A nanobody against a four helix bundle protein from Bacteroidota

The target is a four helix bundle protein from Bacteroidota: MRKELENRLIEFSIQIFELSKVVEKDYFETYLLNQLMRSSASAALNYGEAQGAESKKDFIHKVSLVLKELRESNVNLKILAKTGSVSDQSLMEKASEESKQLVSIFYRTAQTAKKNQGN

The starting nanobody is: QVQLQESGGGLVQAGGSLRLSCAASGSNIIFSLMDWDRQAPGKQRELVATIASNGSTLYADSVKGRFTISRDNAKNTVYLQMNSLKPEDTAVYYCNALYEDDDDEFYDYWGQGTQVTVSS

Co-folded model of the target and the binder:
């Protein structure tokens, strides 16, 4: 599960990279894409670090950072969709759906980790 | 009020199979995720398998290739087919469901658990 989930976060970052190629870039869209690339990559990097966590508390903290970055990515994609600047609607919808699914999965991951800390 | 009911646990010999079921009652909602967790005595609760509303699945490495999660949205039910069971699979298995409302808020629902015991 952990390796598969790490790979899925990496692939999500690649989806964002591919999405960036089909956006008409003005100042606002460039700002959004830069933040989106940062947040999606940070999610993958933080989860990679969570694999080496030294305590349950450290793991929960790092997974919570993953979730934070994914929520930011999800909101960014909602804003980007409303700009009308994306020429490939299929790529836009695929990225938005994947971000929503990843938020759900990492919310669950954090909740399970918190249950184990309290027990 | 959503309630989860697990069934299908029991005693089985190593190499055997069991199928767990978990039915959600009290709502017609479609859950974002439906999961199976397990907890063995003296060990931490671990995620065994998860299935999203779009049918995508994730498995713990320890069960991959032996266990299959599926869901029937019409019945609000999730299943876990457990094949090639090992003594290490002995645990209480819990059904969980995650709902996301219109305001992007998450709600967790947990079942009471069903015992699976695998004898050598």
């Amino acid at each position: 599960m952990r390796k598969e989930l790490e790979n899925r976060l990496i692939e999500f970052s690649i989806q964002i990279f591919e999405l960036s190629k089909v956006v008409e870039k003005d100042y606002f869209e460039t700002y959004l894409l830069n933040q989106l690339m940062r947040s999606s990559a940070s999610a993958a990097l933080n989860y990679g670090e969570a694999q080496g966590a030294e305590s349950k508390k450290d793991f929960i903290h790092k997974v919570s950072l993953v979730l934070k970055e994914l929520r930011e990515s999800n909101v960014n994609l909602k804003i980007l969709a409303k700009t009308g600047s994306v020429s490939d609607q299929s790529l836009m919808e695929k990225a938005s759906e994947e971000s929503k699914q990843l938020v759900s999965i990492f919310y669950r991951t954090a909740q399970t980790a918190k249950k184990n800390q309290g027990n | 009020q959503v309630q989860l009911q697990e069934s299908g646990g029991g005693l089985v010999q190593a190499g055997g199979s069991l199928r767990l079921s978990c039915a959600a009652s009290g709502s017609n909602i479609i859950f974002s995720l439906m999961d199976w967790d397990r907890q063995a005595p003296g060990k931490q609760r671990e995620l065994v398998a998860t299935i999203a509303s779009n049918g995508s699945t994730l498995y713990a490495d320890s069960v991959k290739g032996r266990f299959t999660i599926s869901r029937d949205n019409a019945k609000n039910t999730v299943y876990l087919q457990m094949n090639s069971l090992k003594p290490e699979d002995t645990a209480v298995y819990y059904c969980n469901a995650l709902y996301e409302d219109d305001d992007d808020e998450f709600y967790d629902y947990w079942g009471q658990g069903t015992q699976v015991t695998v004898s050598s």

Residues are numbered sequentially along each chain, without an antibody numbering scheme. All structures and effects on binding here are computed, not measured.

The starting design lies along the target helix running from Q101 to N116. Binder L33, L98 and F106 cover its middle, and binder D35 pairs with target R108. From CDR2, L58 reaches target M1, E4 and I105, while the framework meets both ends of the target chain. Each mutant is made from the best design so far, the incumbent, and compared with it.

1. S32->T, in CDR1, is predicted to be neutral. Threonine adds a methyl group but, like serine, only grazes target S104. Binder L33 and N96 lose their packing against target R108 at no evident cost, and the starting design stays.

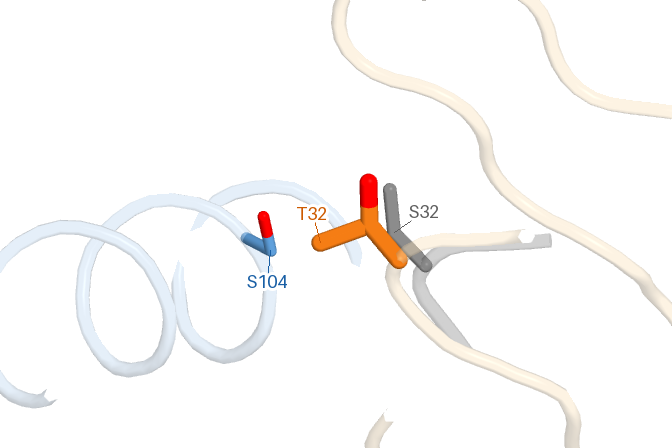
S32->T beside target S104, with the old side chain gray, the new one orange and target residues blue. Each close-up shows one of several predicted models, with close polar atoms joined by dashes; the description keeps to bonds found in a majority of the models.

2. N28->S, also in CDR1, is expected to leave affinity about unchanged. Neither side chain makes steady contact with the target, and the mutation is not kept.

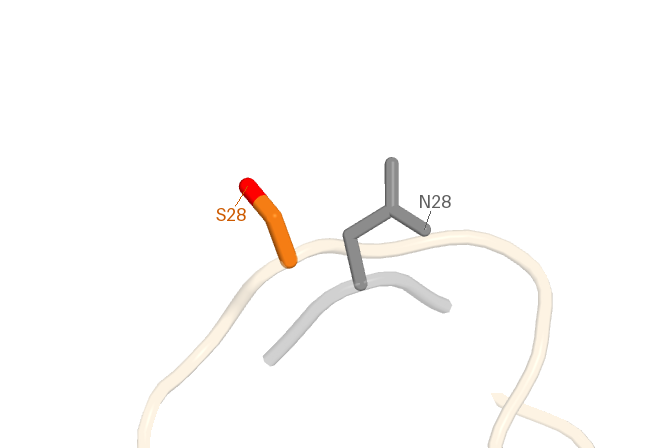
N28->S, with no target residue near enough to draw.

3. L33->Y is predicted to destabilize the complex severely. The CDR1 leucine rests against target S104, I105 and R108, whereas the mutant cannot be placed reliably. A phenol ring may be too bulky for this central site, and leucine stays.

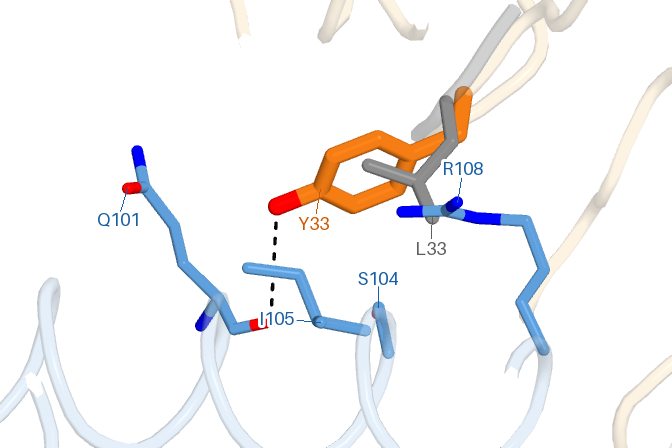
L33->Y with target Q101, S104, I105 and R108.

4. L98->E, in CDR3, is expected to reduce affinity. Glutamate still lies against target S104 and Y107, but binder L33 loses contact with target R108. The rejected mutation probably pays for burying a carboxylate where leucine offered a nonpolar surface.

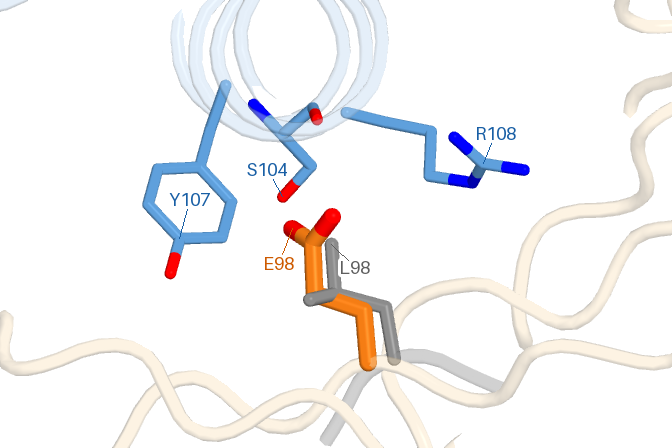
L98->E with target S104, Y107 and R108.

5. A52->L in CDR2 with D104->G in CDR3 is predicted to be beneficial. Leucine extends alanine's contact with target Q101 to I105, and binder S53 and N54 now engage Q101 too. Glycine gives up a salt bridge to target K78 and only brushes target R71. Added packing or a more flexible loop could be responsible, and both mutations enter the new incumbent.

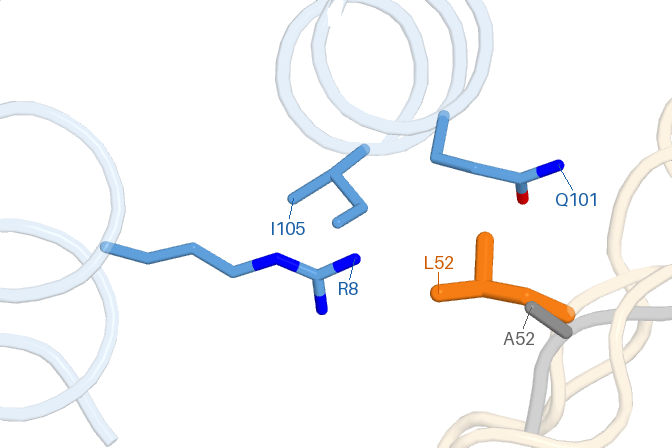
A52->L with target R8, Q101 and I105.

6. L52->I with Y59->G, both in CDR2, is predicted to be deleterious. Isoleucine keeps the contacts with target Q101 and I105, and position 59 remains marginal to target M1 and E4. Binder D108 gains a hydrogen bond to target Y107, but binder N54 loses its packing against target Q101, and binder K64 its salt bridge to target E4. Either mutation could have shifted the loop, and neither is kept.

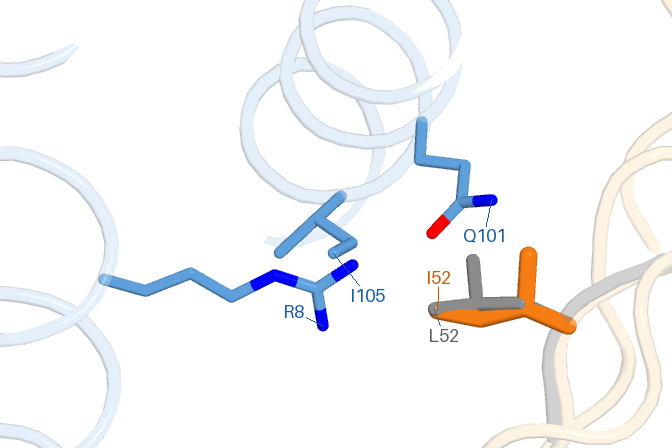
L52->I with target R8, Q101 and I105.

7. L52->N with S56->Y is expected to reduce affinity sharply. Asparagine hydrogen-bonds to target Q101 but no longer covers I105, while tyrosine leans on target R8, which serine hardly reached. A polar group near I105 or extra bulk in CDR2 may be costly, but the contacts do not explain so large a loss. The incumbent stands.

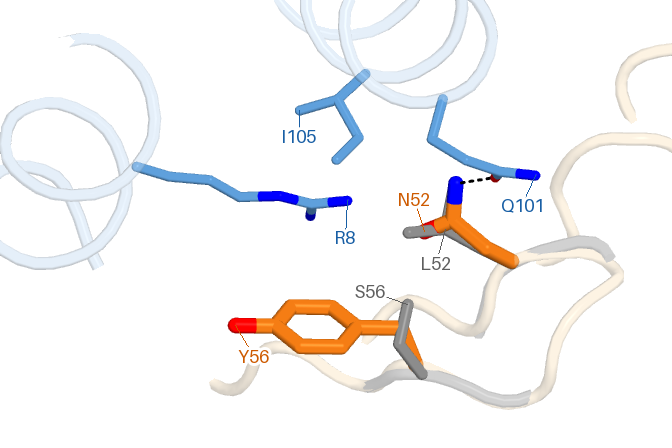
L52->N and S56->Y with target R8, Q101 and I105.

8. D35->R in CDR1 with D108->N in CDR3 is predicted to be strongly deleterious. In the incumbent, D35 forms a salt bridge with target R108 and binder D108 hydrogen-bonds to target Q111; the mutant has no dependable binding mode. Repulsion between facing arginines is a likely cause, though the two changes are not separated. Both aspartates stay.

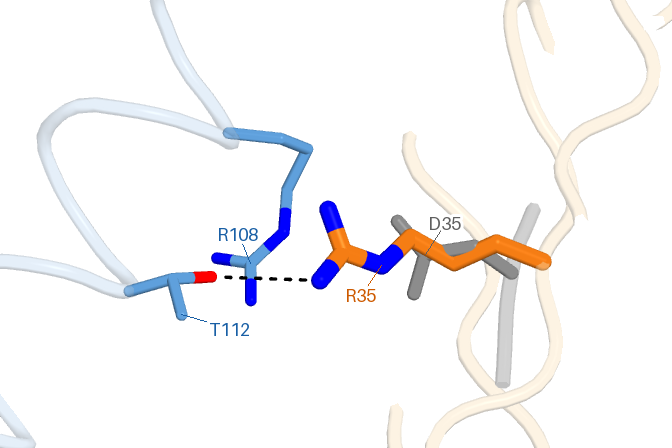
D35->R with target R108 and T112.

9. L33->V with L58->F is predicted to destabilize the complex greatly. The shorter valine keeps target S104 but loses R108. Phenylalanine retains target E4 and L5 and gains M1 and R8, but leaves I105. Shape seems to matter beyond hydrophobicity at one or both sites, and the leucines remain.

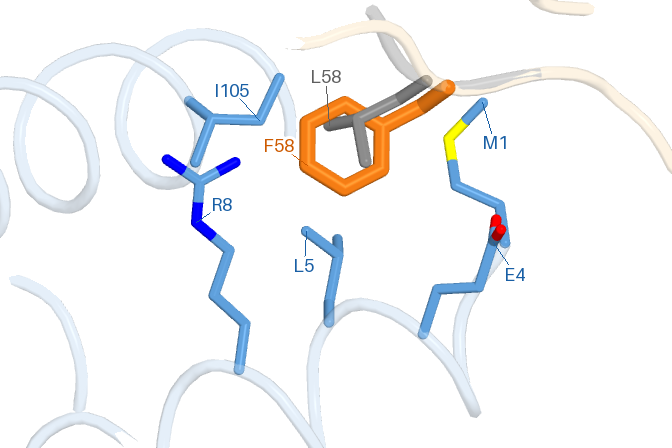
L58->F with target M1, E4, L5, R8 and I105.

10. E100->Y, in CDR3, is expected to enhance affinity. Glutamate only skims target K100 and S104, whereas tyrosine settles against target V103, probably a better partner for a ring than for a charge. Backbone hydrogen bonds appear from binder D102 to target K78 and from binder G104 to target R71. Binder N54 takes over from S53 in hydrogen-bonding to target Q101, and binder F106 leaves target S104. This mutant becomes the incumbent.

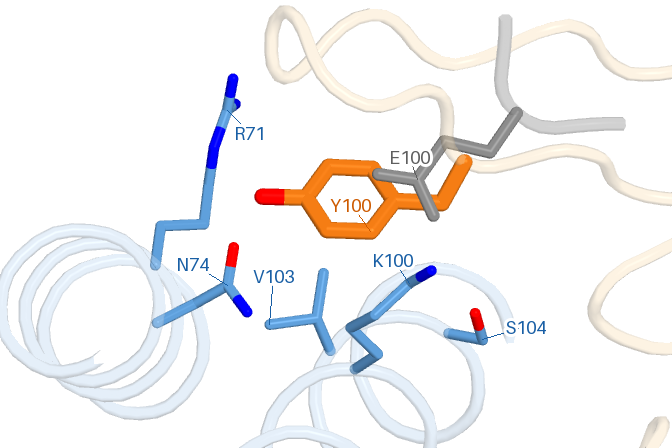
E100->Y with target R71, N74, K100, V103 and S104.

11. S32->T with L52->F is predicted to stabilize the complex. Threonine now sits firmly against target S104, and phenylalanine adds target R8 to leucine's contacts with Q101 and I105. Binder T50 also reaches target I105, and binder Y100 reaches target K100. The threonine was neutral alone, but in an earlier background, so the gain belongs to the pair. Both are carried forward.

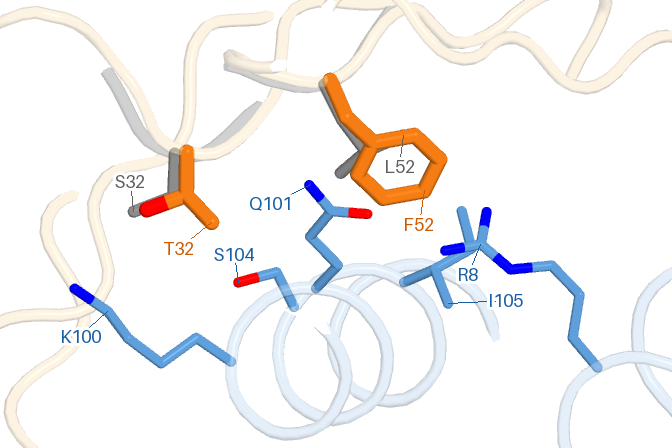
L52->F and S32->T with target R8, K100, Q101, S104 and I105.

12. T57->Y with Y100->Q is expected to reduce affinity. Position 57 in CDR2 goes from no steady contact to a faint one with target E4. Glutamine only brushes target K100 and V103, where tyrosine was well seated, and among other shifts binder F52 loses target R8. Weaker cover of V103 is a plausible cause, and neither mutation is kept.

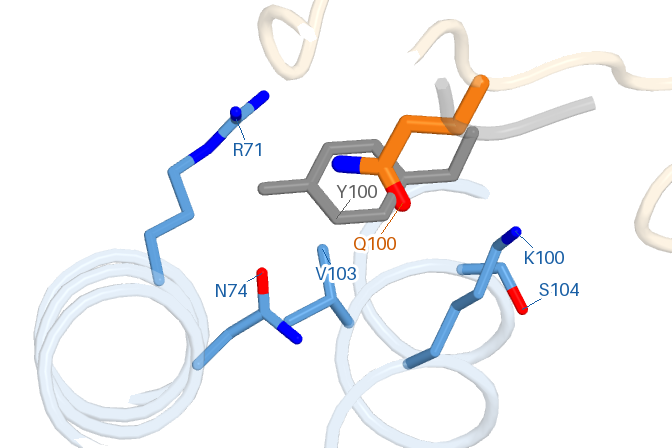
Y100->Q with target R71, N74, K100, V103 and S104.

13. F52->A with T57->A is predicted to be neutral. Alanine 52 keeps target Q101 but loses R8 and I105, and position 57 stays clear of the target. Binder L33 and T50 also lose packing against target R108 and I105, respectively. The incumbent stays, but its ring at 52 looks less important than its contacts suggest.

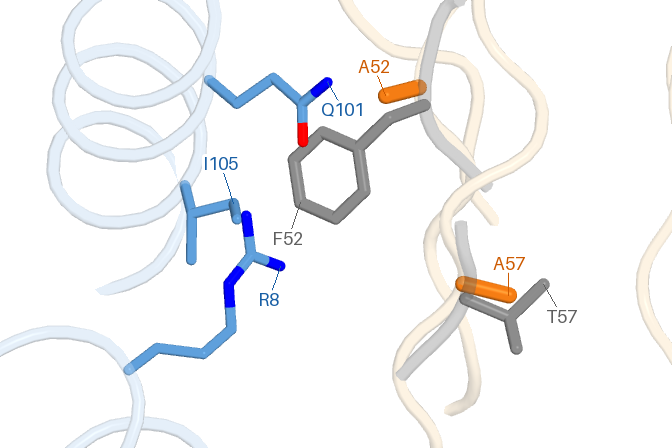
F52->A and T57->A with target R8, Q101 and I105.

14. F52->A with Y100->E is predicted to be strongly deleterious. Alanine again touches only target Q101, while glutamate abandons target V103 and lies loosely near K100 and S104. Binder T32 and L33 lose contacts with the same helix. Since F52->A was tolerated alongside T57->A, the glutamate is the likelier cause. The incumbent is unchanged.

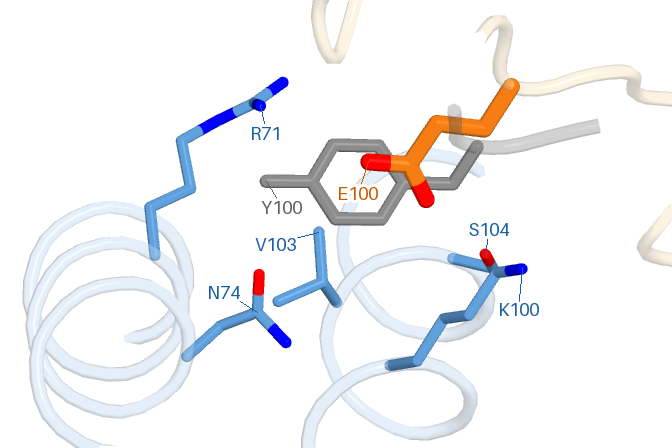
Y100->E with target R71, N74, K100, V103 and S104.

15. Y100->L is expected to have little effect on affinity. Leucine preserves the packing against target K100 and V103 and adds a backbone hydrogen bond to K100, while binder T32 shifts from target S104 to K100. Tyrosine is retained, but the site appears to need nonpolar bulk more than aromaticity.

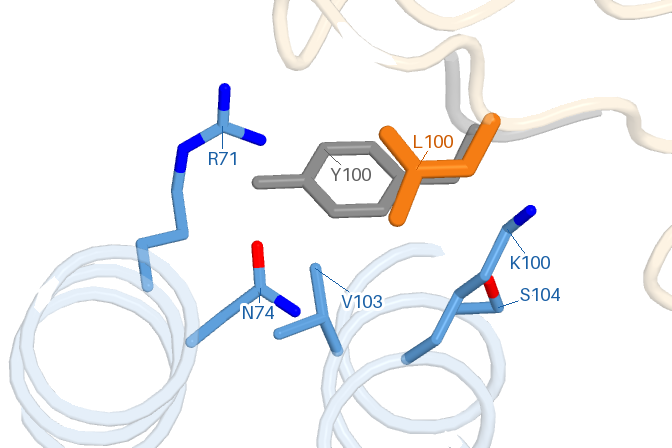
Y100->L with target R71, N74, K100, V103 and S104.

16. L58->K with F106->Y is predicted to destabilize the complex severely. L58 ordinarily covers target M1, E4, L5 and I105, and F106 covers target R71, V103 and Y107; the mutant yields no trustworthy docked structure. Each mutation brings a polar group to a partly hydrophobic patch, so either could be responsible. Both are discarded.

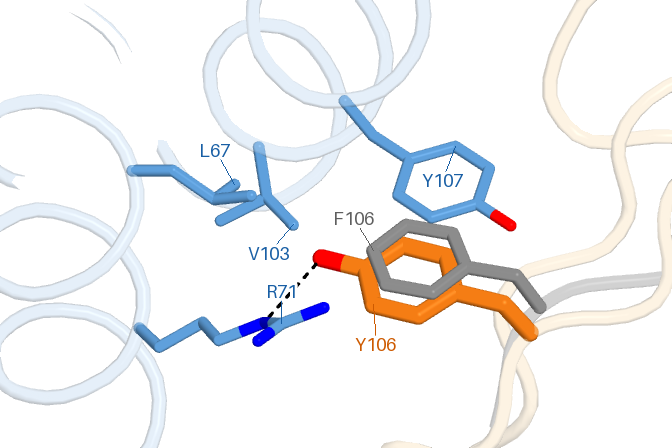
F106->Y with target L67, R71, V103 and Y107.

17. L58->E is expected to reduce affinity greatly. Glutamate forms a salt bridge with target R8 but forfeits leucine's packing against M1, E4, L5 and I105. The framework contacts rearrange, and binder D37 loses a salt bridge to target R108. The new ion pair apparently cannot replace the nonpolar contact, and leucine stays.

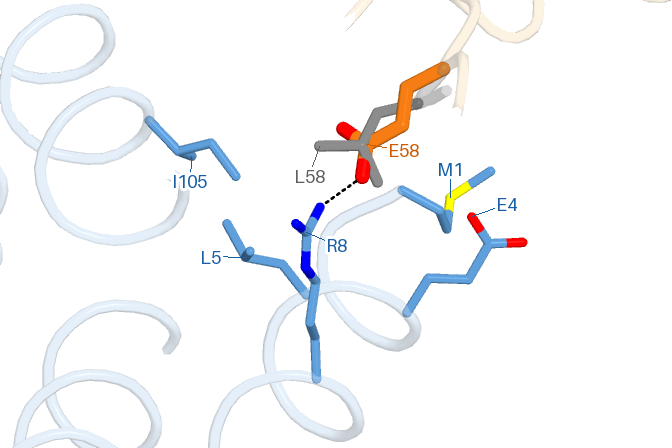
L58->E with target M1, E4, L5, R8 and I105.

The best design is mutant 11, which differs from the start by S32->T, A52->F, E100->Y and D104->G. Its interface is modelled with confidence, and it is expected to bind far more strongly than the starting design.

Its sequence is: QVQLQESGGGLVQAGGSLRLSCAASGSNIIFTLMDWDRQAPGKQRELVATIFSNGSTLYADSVKGRFTISRDNAKNTVYLQMNSLKPEDTAVYYCNALYYDDDGEFYDYWGQGTQVTVSS

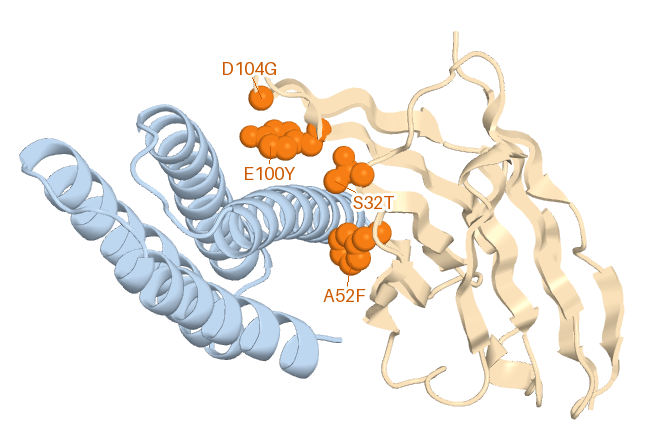
The final complex, with the target pale blue, the binder pale orange and the side chains that differ from the start as orange spheres.

For this target, the predictions favor well-fitted nonpolar side chains along the helix from K100 to R108 and over the neighboring N-terminus. On the binder, that means leucine at 33 against target S104, I105 and R108, leucine at 58 against target L5 and I105, and leucine at 98 against target S104 and Y107. Binder position 100 does best with tyrosine or leucine over target V103. Binder F106 beside that site, and D35 and D37 paired with target R108, are worth preserving, though none is tested alone. Binder position 52 is more permissive, with alanine, leucine and phenylalanine all appearing in competitive designs.

The predictions disfavor glutamate at binder positions 58, 98 and 100, and tyrosine at 33. On the weaker evidence of paired mutations, they also disfavor a positive charge facing target R108 and other replacements of L33 or L58. A new salt bridge or hydrogen bond is not expected to make up for losing the nonpolar packing that carries this interface.